Fitting a minibinder to a DinB family protein

An arginine on one helix of a DinB family protein from Terriglobia sat at the heart of this binding site. A 67-residue minibinder laid two helices across it, meeting the charged tip with polar groups and the long stem with hydrophobic ones.

Target sequence: MDLTVHFQLLARYNRIANERLYSTCACLNDAEYRKQRPGSFGSIHGLLNHILLGDRRWMGLFEEGQRATPPLGQILYDDFASLRSARVREDARIEAFFSDLDVGFWGRSFPYTNNQGKDYIESAHVACSHLFNHQTHHRGQVHIMLSQAEVAPPALDLHRIINP

Starting binder: SNIKADFEEMLSIIARLIKRFERKGGGPEELKELIKIITLMVTDFAAQAKTWLEEAKASGETPEEAQ

Folding the sequences together gives this model.
Amino acid sequence: MDLTVHFQLLARYNRIANERLYSTCACLNDAEYRKQRPGSFGSIHGLLNHILLGDRRWMGLFEEGQRATPPLGQILYDDFASLRSARVREDARIEAFFSDLDVGFWGRSFPYTNNQGKDYIESAHVACSHLFNHQTHHRGQVHIMLSQAEVAPPALDLHRIINP
Amino acid sequence: SNIKADFEEMLSIIARLIKRFERKGGGPEELKELIKIITLMVTDFAAQAKTWLEEAKASGETPEEAQ
């Protein structure tokens, strides 16, 4: 299995995982959605915005050669419906990107500057691995916060989503 | 949020998905998946637009205009 096929699988998993997570989050009332809890980015609302922010930064770098450096806690969409719409669009964008990718992409490296002004060069395969690893990491934080809000978290096992 | 920019983004993504399907010569399963993804994007965007309309209606109106 080559890298393109592997990341196509991860992109498909990512879309379905987000569909399940957002469908579960849609069951929250607004107070629980915004409730400050221990952990990164304060709330389910904050975490979901942060995941989207991360994706837009990587996809902007891959497709446009530009990576914005907004505050990592920036709220992109305050209301849930707008954020969900943006999530669905970004997942479709990500899946399309890896579906159209030629094998030459894996030889590329991507220079960028982080929020502290430090310069990096990321190989394509590391950057793409982090794109999906970052989402999985923060989806796990949302998953436990759903339990704390007494909402049953969705099943997010990759092998079951890919081969149900 | 900038609803017009988000709408143009959605249309651009849909166009890319259709062109990809045509290039790859997709079969019935790929078509079914394409329709599912497009339907979801449009449905969720409609909910976003509804929220945007409610926010626009709530902002900047005088009491007499709101009556």
């Amino acid at each position: 299995m080559d890298l393109t096929v592997h990341f196509q699988l991860l992109a498909r998993y990512n879309r379905i995982a987000n569909e399940r997570l957002y469908s579960t989050c849609a069951c929250l009332n607004d107070a629980e959605y915004r409730k400050q809890r221990p952990g990164s980015f304060g709330s389910i609302h904050g975490l979901l915005n942060h995941i989207l922010l991360g994706d837009r930064r990587w996809m902007g770098l891959f497709e446009e050669g530009q990576r914005a450096t907004p505050p990592l806690g920036q709220i992109l969409y305050d209301d849930f419906a707008s954020l969900r719409s943006a999530r669905v669009r970004e997942d479709a964008r990500i899946e399309a990107f890896f579906s159209d990718l030629d094998v030459g992409f894996w030889g590329r490296s991507f220079p960028y500057t982080n929020n502290q002004g430090k310069d990096y060069i990321e190989s394509a395969h590391v950057a793409c691995s982090h794109l999906f690893n970052h989402q999985t990491h923060h989806r796990g934080q949302v998953h436990i916060m759903l339990s704390q809000a007494e909402v049953a978290p969705p099943a997010l096992d990759l092998h079951r989503i890919i081969n149900p | 949020s900038n609803i017009k920019a988000d709408f143009e983004e959605m249309l651009s993504i849909i166009a890319r998905l259709i062109k990809r399907f045509e290039r790859k010569g997709g079969g019935p399963e790929e078509l079914k998946e394409l329709i599912k993804i497009i339907t979801l994007m449009v449905t969720d965007f409609a909910a976003q637009a509804k929220t945007w309309l409610e926010e626009a209606k709530a902002s900047g109106e005088t009491p007499e205009e709101a009556q």

That arginine was the target's R89. Each candidate below made one mutation in the parent, meaning the best binder so far. All structures and effects came from computation, and none was measured in the lab.

The first candidate, I13F, replaced an isoleucine on the binder's first helix that rested against target R89, A92 and R93. It was computed to be strongly unfavorable, and no reliable binding arrangement emerged. The aromatic ring was probably too bulky for a spot so close to the target helix.

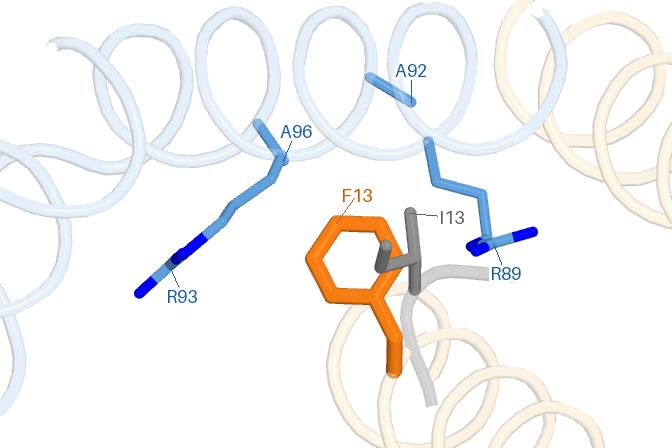
I13F, with the old side chain in gray, the new one in orange, and target R89, A92, R93 and A96 in blue. Each close-up shows one of several predicted models, with close polar atoms joined by dashes; only those that persist from model to model count as bonds in the text.

On the second helix, T51V changed a threonine touching D79 in a target loop. This was expected to help, and the candidate became the parent. Valine kept the contact, while the backbone of binder F45 gained a hydrogen bond to target S85. Trading a hydroxyl for a methyl may have improved packing without adding much bulk.

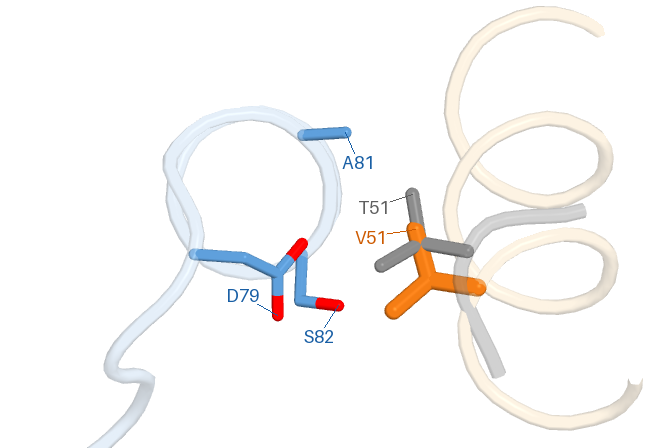
T51V beside target D79, A81 and S82.

F45Q altered that phenylalanine, whose link to target S85 ran through its backbone. The mutation was expected to hurt badly, and the binder could no longer be placed with confidence. A backbone bond does not explain this, though the ring may have supported the binder's own fold.

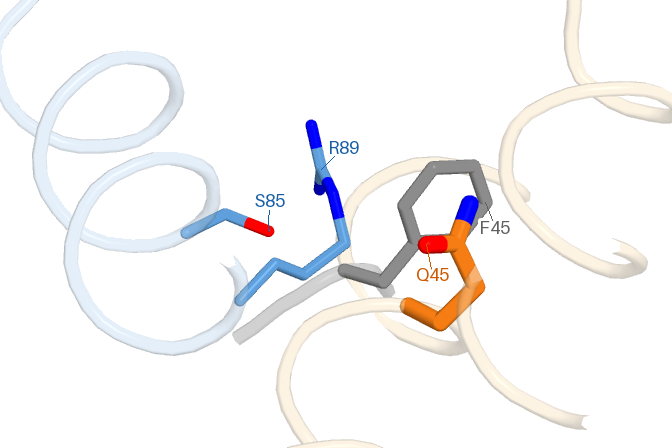
F45Q with target S85 and R89.

V51F put a ring in place of the new valine against target D79. It was computed to be unfavorable. Phenylalanine reached target A81 as well, but binder F45 lost its bond to target S85, suggesting that the extra bulk shifted the helix.

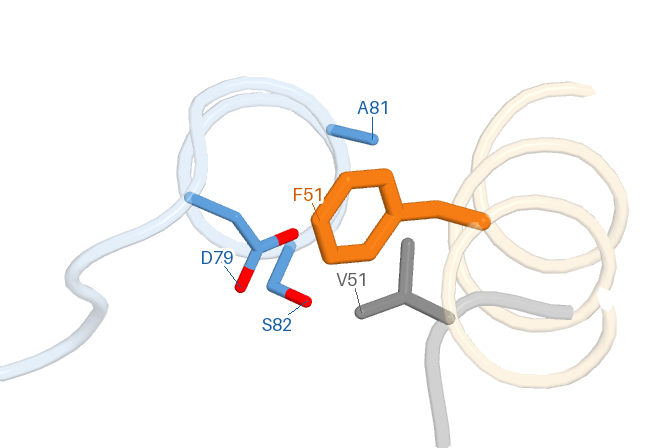
V51F near target D79, A81 and S82.

D44A trimmed a second-helix aspartate lying against target R84 and S85. Computed to be favorable, it was carried forward. Alanine touched target S85 and V88, and binder R16 gained a salt bridge to target D100. A methyl group plausibly suited the nearby valine and avoided the cost of partly burying a charge.

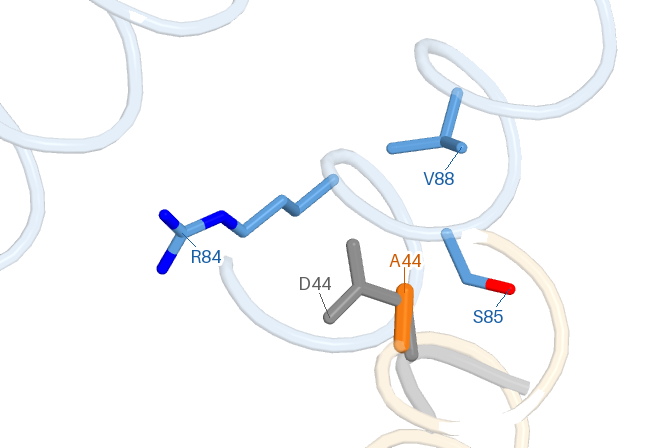
D44A with target R84, S85 and V88.

One turn along, Q48Y replaced a glutamine that contacted target S82 and S85 and hydrogen-bonded to S85 and R89. The computed effect was neutral, so the parent stayed. Tyrosine lost the hydrogen bonds but still lay against both serines, which may have been enough.

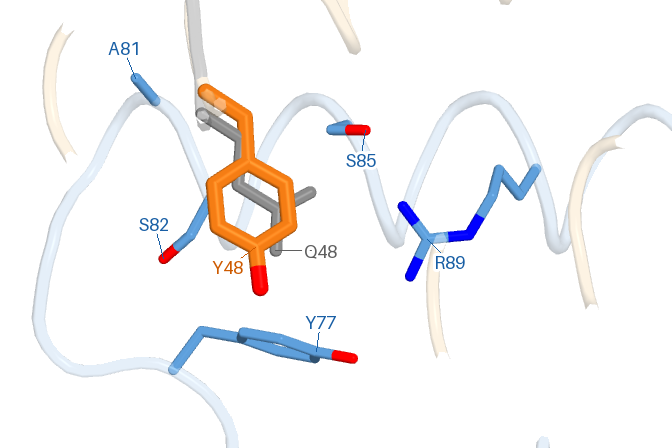
Q48Y among target Y77, S82, S85 and R89.

D6G removed a first-helix side chain that formed a hydrogen bond with target Y77 and a salt bridge with R89. This was expected to hurt greatly. Glycine only grazed R89, and binder Q48 also lost its bond to that arginine. The aspartate had probably helped hold this part of the interface together.

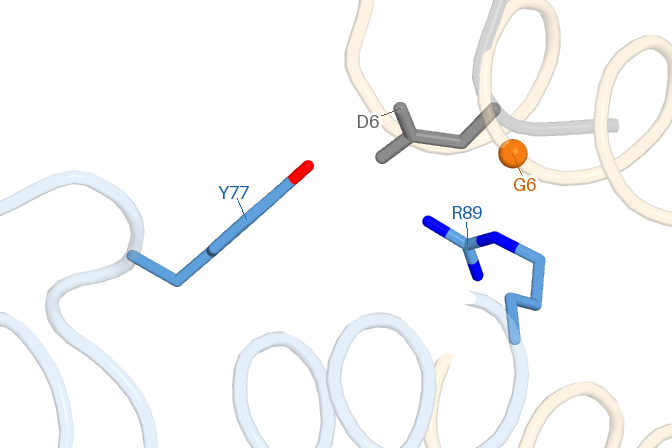
D6G beside target Y77 and R89.

Farther along the first helix, R20N shortened an arginine that touched and hydrogen-bonded to target S99. The mutation was computed to be favorable and joined T51V and D44A in the parent. Asparagine kept the bond and contacted target D100, while binder K24 settled against S99. The shorter side chain may have let this end of the helix fit more snugly.

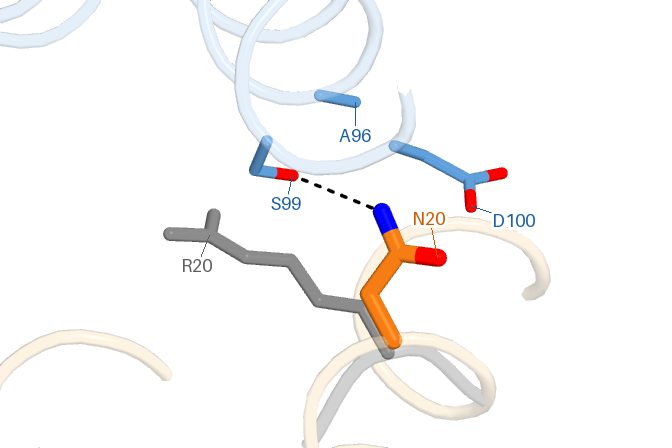
R20N with target A96, S99 and D100.

E33D shortened a second-helix glutamate that paired with target R15 but also sat near the like charge of target E95. It was expected to make little difference and was not kept. Aspartate paired with target R12 instead, apparently an even trade of salt bridges.

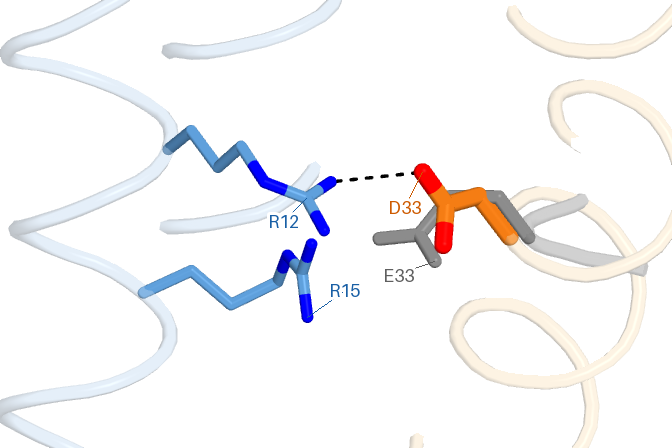
E33D near target R12 and R15.

Q48H returned to the glutamine that lay across target S82 and S85 and bonded to S85 and R89. The candidate was computed to be level with the parent, which was retained. Histidine touched both serines and target Y77, and hydrogen-bonded to S82. As with tyrosine, covering the serines seemed to matter more than any particular bond.

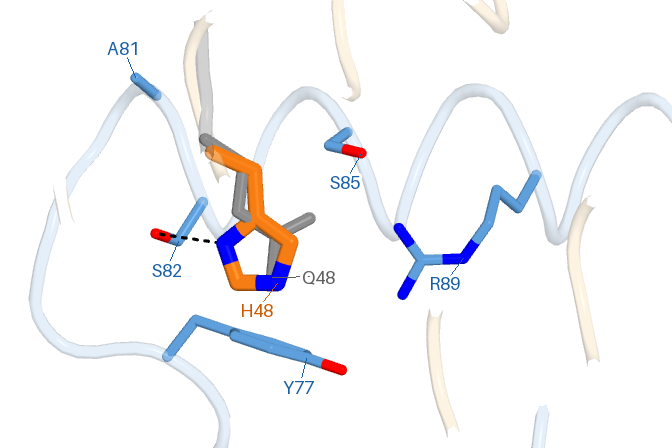
Q48H among target Y77, S82, S85 and R89.

At the binder's N-terminus, S1I replaced a loop serine resting on target Y77. No appreciable effect was computed, and serine stayed. Isoleucine hardly reached the tyrosine, so this terminal contact probably contributed little.

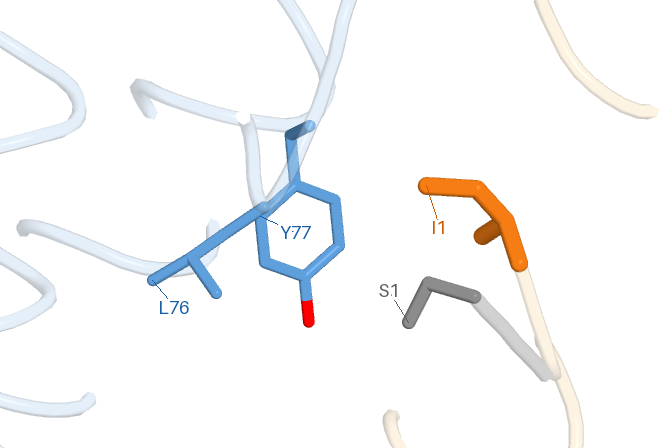
S1I beside target L76 and Y77.

K24N changed a first-helix lysine that leaned on target S99 and hydrogen-bonded to its backbone. Expected neither to help nor to hurt, it was set aside. Asparagine only brushed S99, suggesting that the lysine's bond was dispensable.

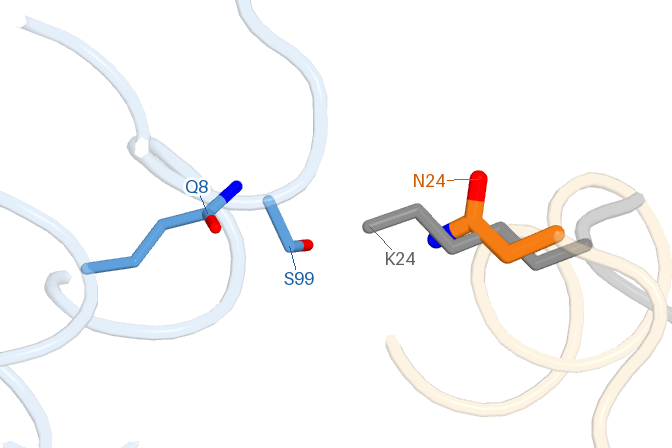
K24N with target Q8 and S99.

M10E put an acid in place of a first-helix methionine lying along target R89. The computed result was essentially unchanged, and the parent stood. Glutamate kept that contact and added a salt bridge, but the cost of stripping water from its charge may have canceled the gain.

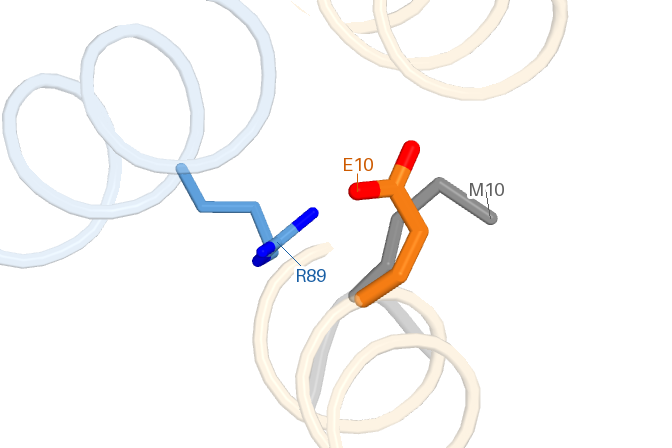
M10E next to target R89.

K24L swapped the lysine bonded to the backbone of target S99 for a hydrophobic residue. This was computed to be neutral and was not adopted. Like asparagine, leucine made scant contact with S99, again implying that little depended on this position.

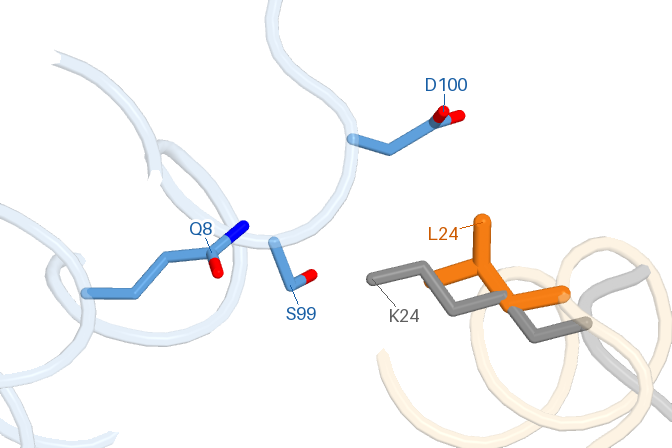
K24L near target Q8, S99 and D100.

E33Y removed the charge that attracted target R15 and sat close to target E95. It was expected to leave things much as they were, so glutamate remained. Tyrosine gave up the salt bridge but rested against E95 and hydrogen-bonded to it. Relief from repulsion, together with the new bond, may have balanced the loss.

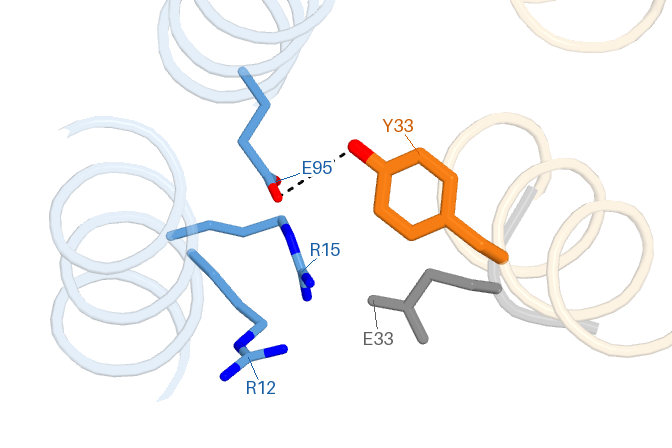
E33Y with target R12, R15 and E95.

D6M placed a long nonpolar side chain where aspartate bonded to target Y77 and R89. It was computed to be highly unfavorable. Methionine touched both residues but made neither the hydrogen bond nor the salt bridge. Taken with D6G, this suggested that the position needed the carboxylate's chemistry, and that filling the space was not enough.

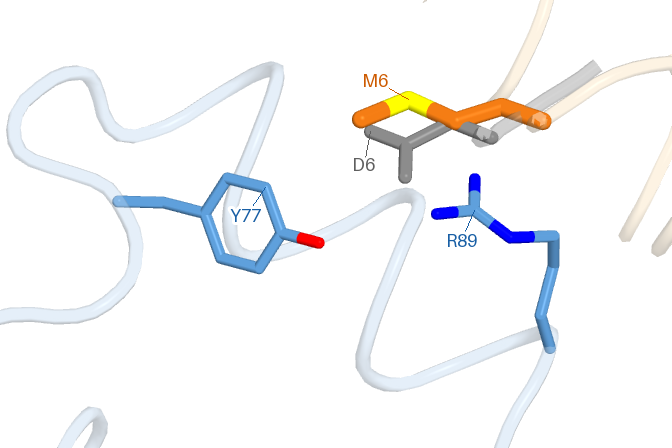
D6M beside target Y77 and R89.

K57A cut back a second-helix lysine that had no consistent contact with the target. Its computed effect was negligible, and the parent was kept. Alanine made no lasting contact either, as would be expected for a position outside the interface.

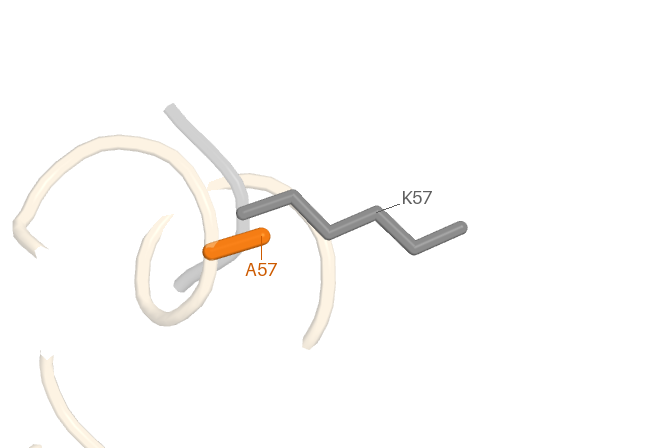
K57A, with no target residue close enough to be drawn.

The best design combined T51V, D44A and R20N. It was computed to be far more favorable than the start, and its interface was predicted with confidence.

Final binder: SNIKADFEEMLSIIARLIKNFERKGGGPEELKELIKIITLMVTAFAAQAKVWLEEAKASGETPEEAQ

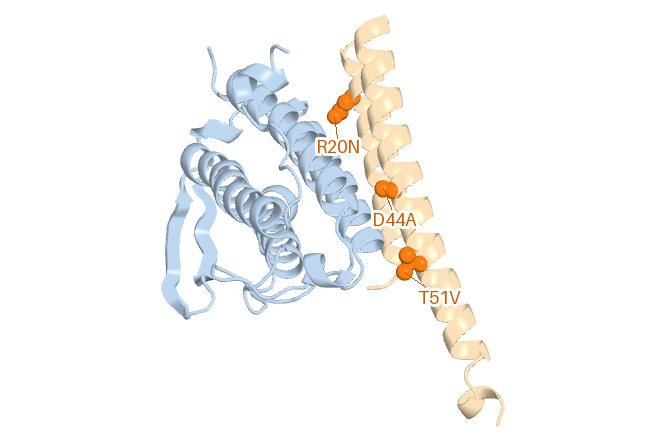
The final complex, with the target in pale blue, the binder in pale orange and the side chains of R20N, D44A and T51V as orange spheres.

The predictions favored a binder built around target R89. Binder position 6 called for aspartate, bonding to both R89 and target Y77, and position 13 for a compact hydrophobic residue such as isoleucine against target R89, A92 and R93. Phenylalanine at 45 also appeared important, perhaps for the fold. Binder E9 and M41 contacted R89 too, but were never varied.

Around that center, the predictions preferred modest side chains: alanine at 44 against target S85 and V88, valine at 51 by target D79, and asparagine at 20 bonding to target S99. Binder positions 1, 10, 24, 33, 48 and 57 tolerated the replacements tried, with no gain even from new salt bridges or hydrogen bonds. The changes to avoid were a bulky ring at 13 or 51, glutamine in place of the ring at 45, and loss of the acid at 6.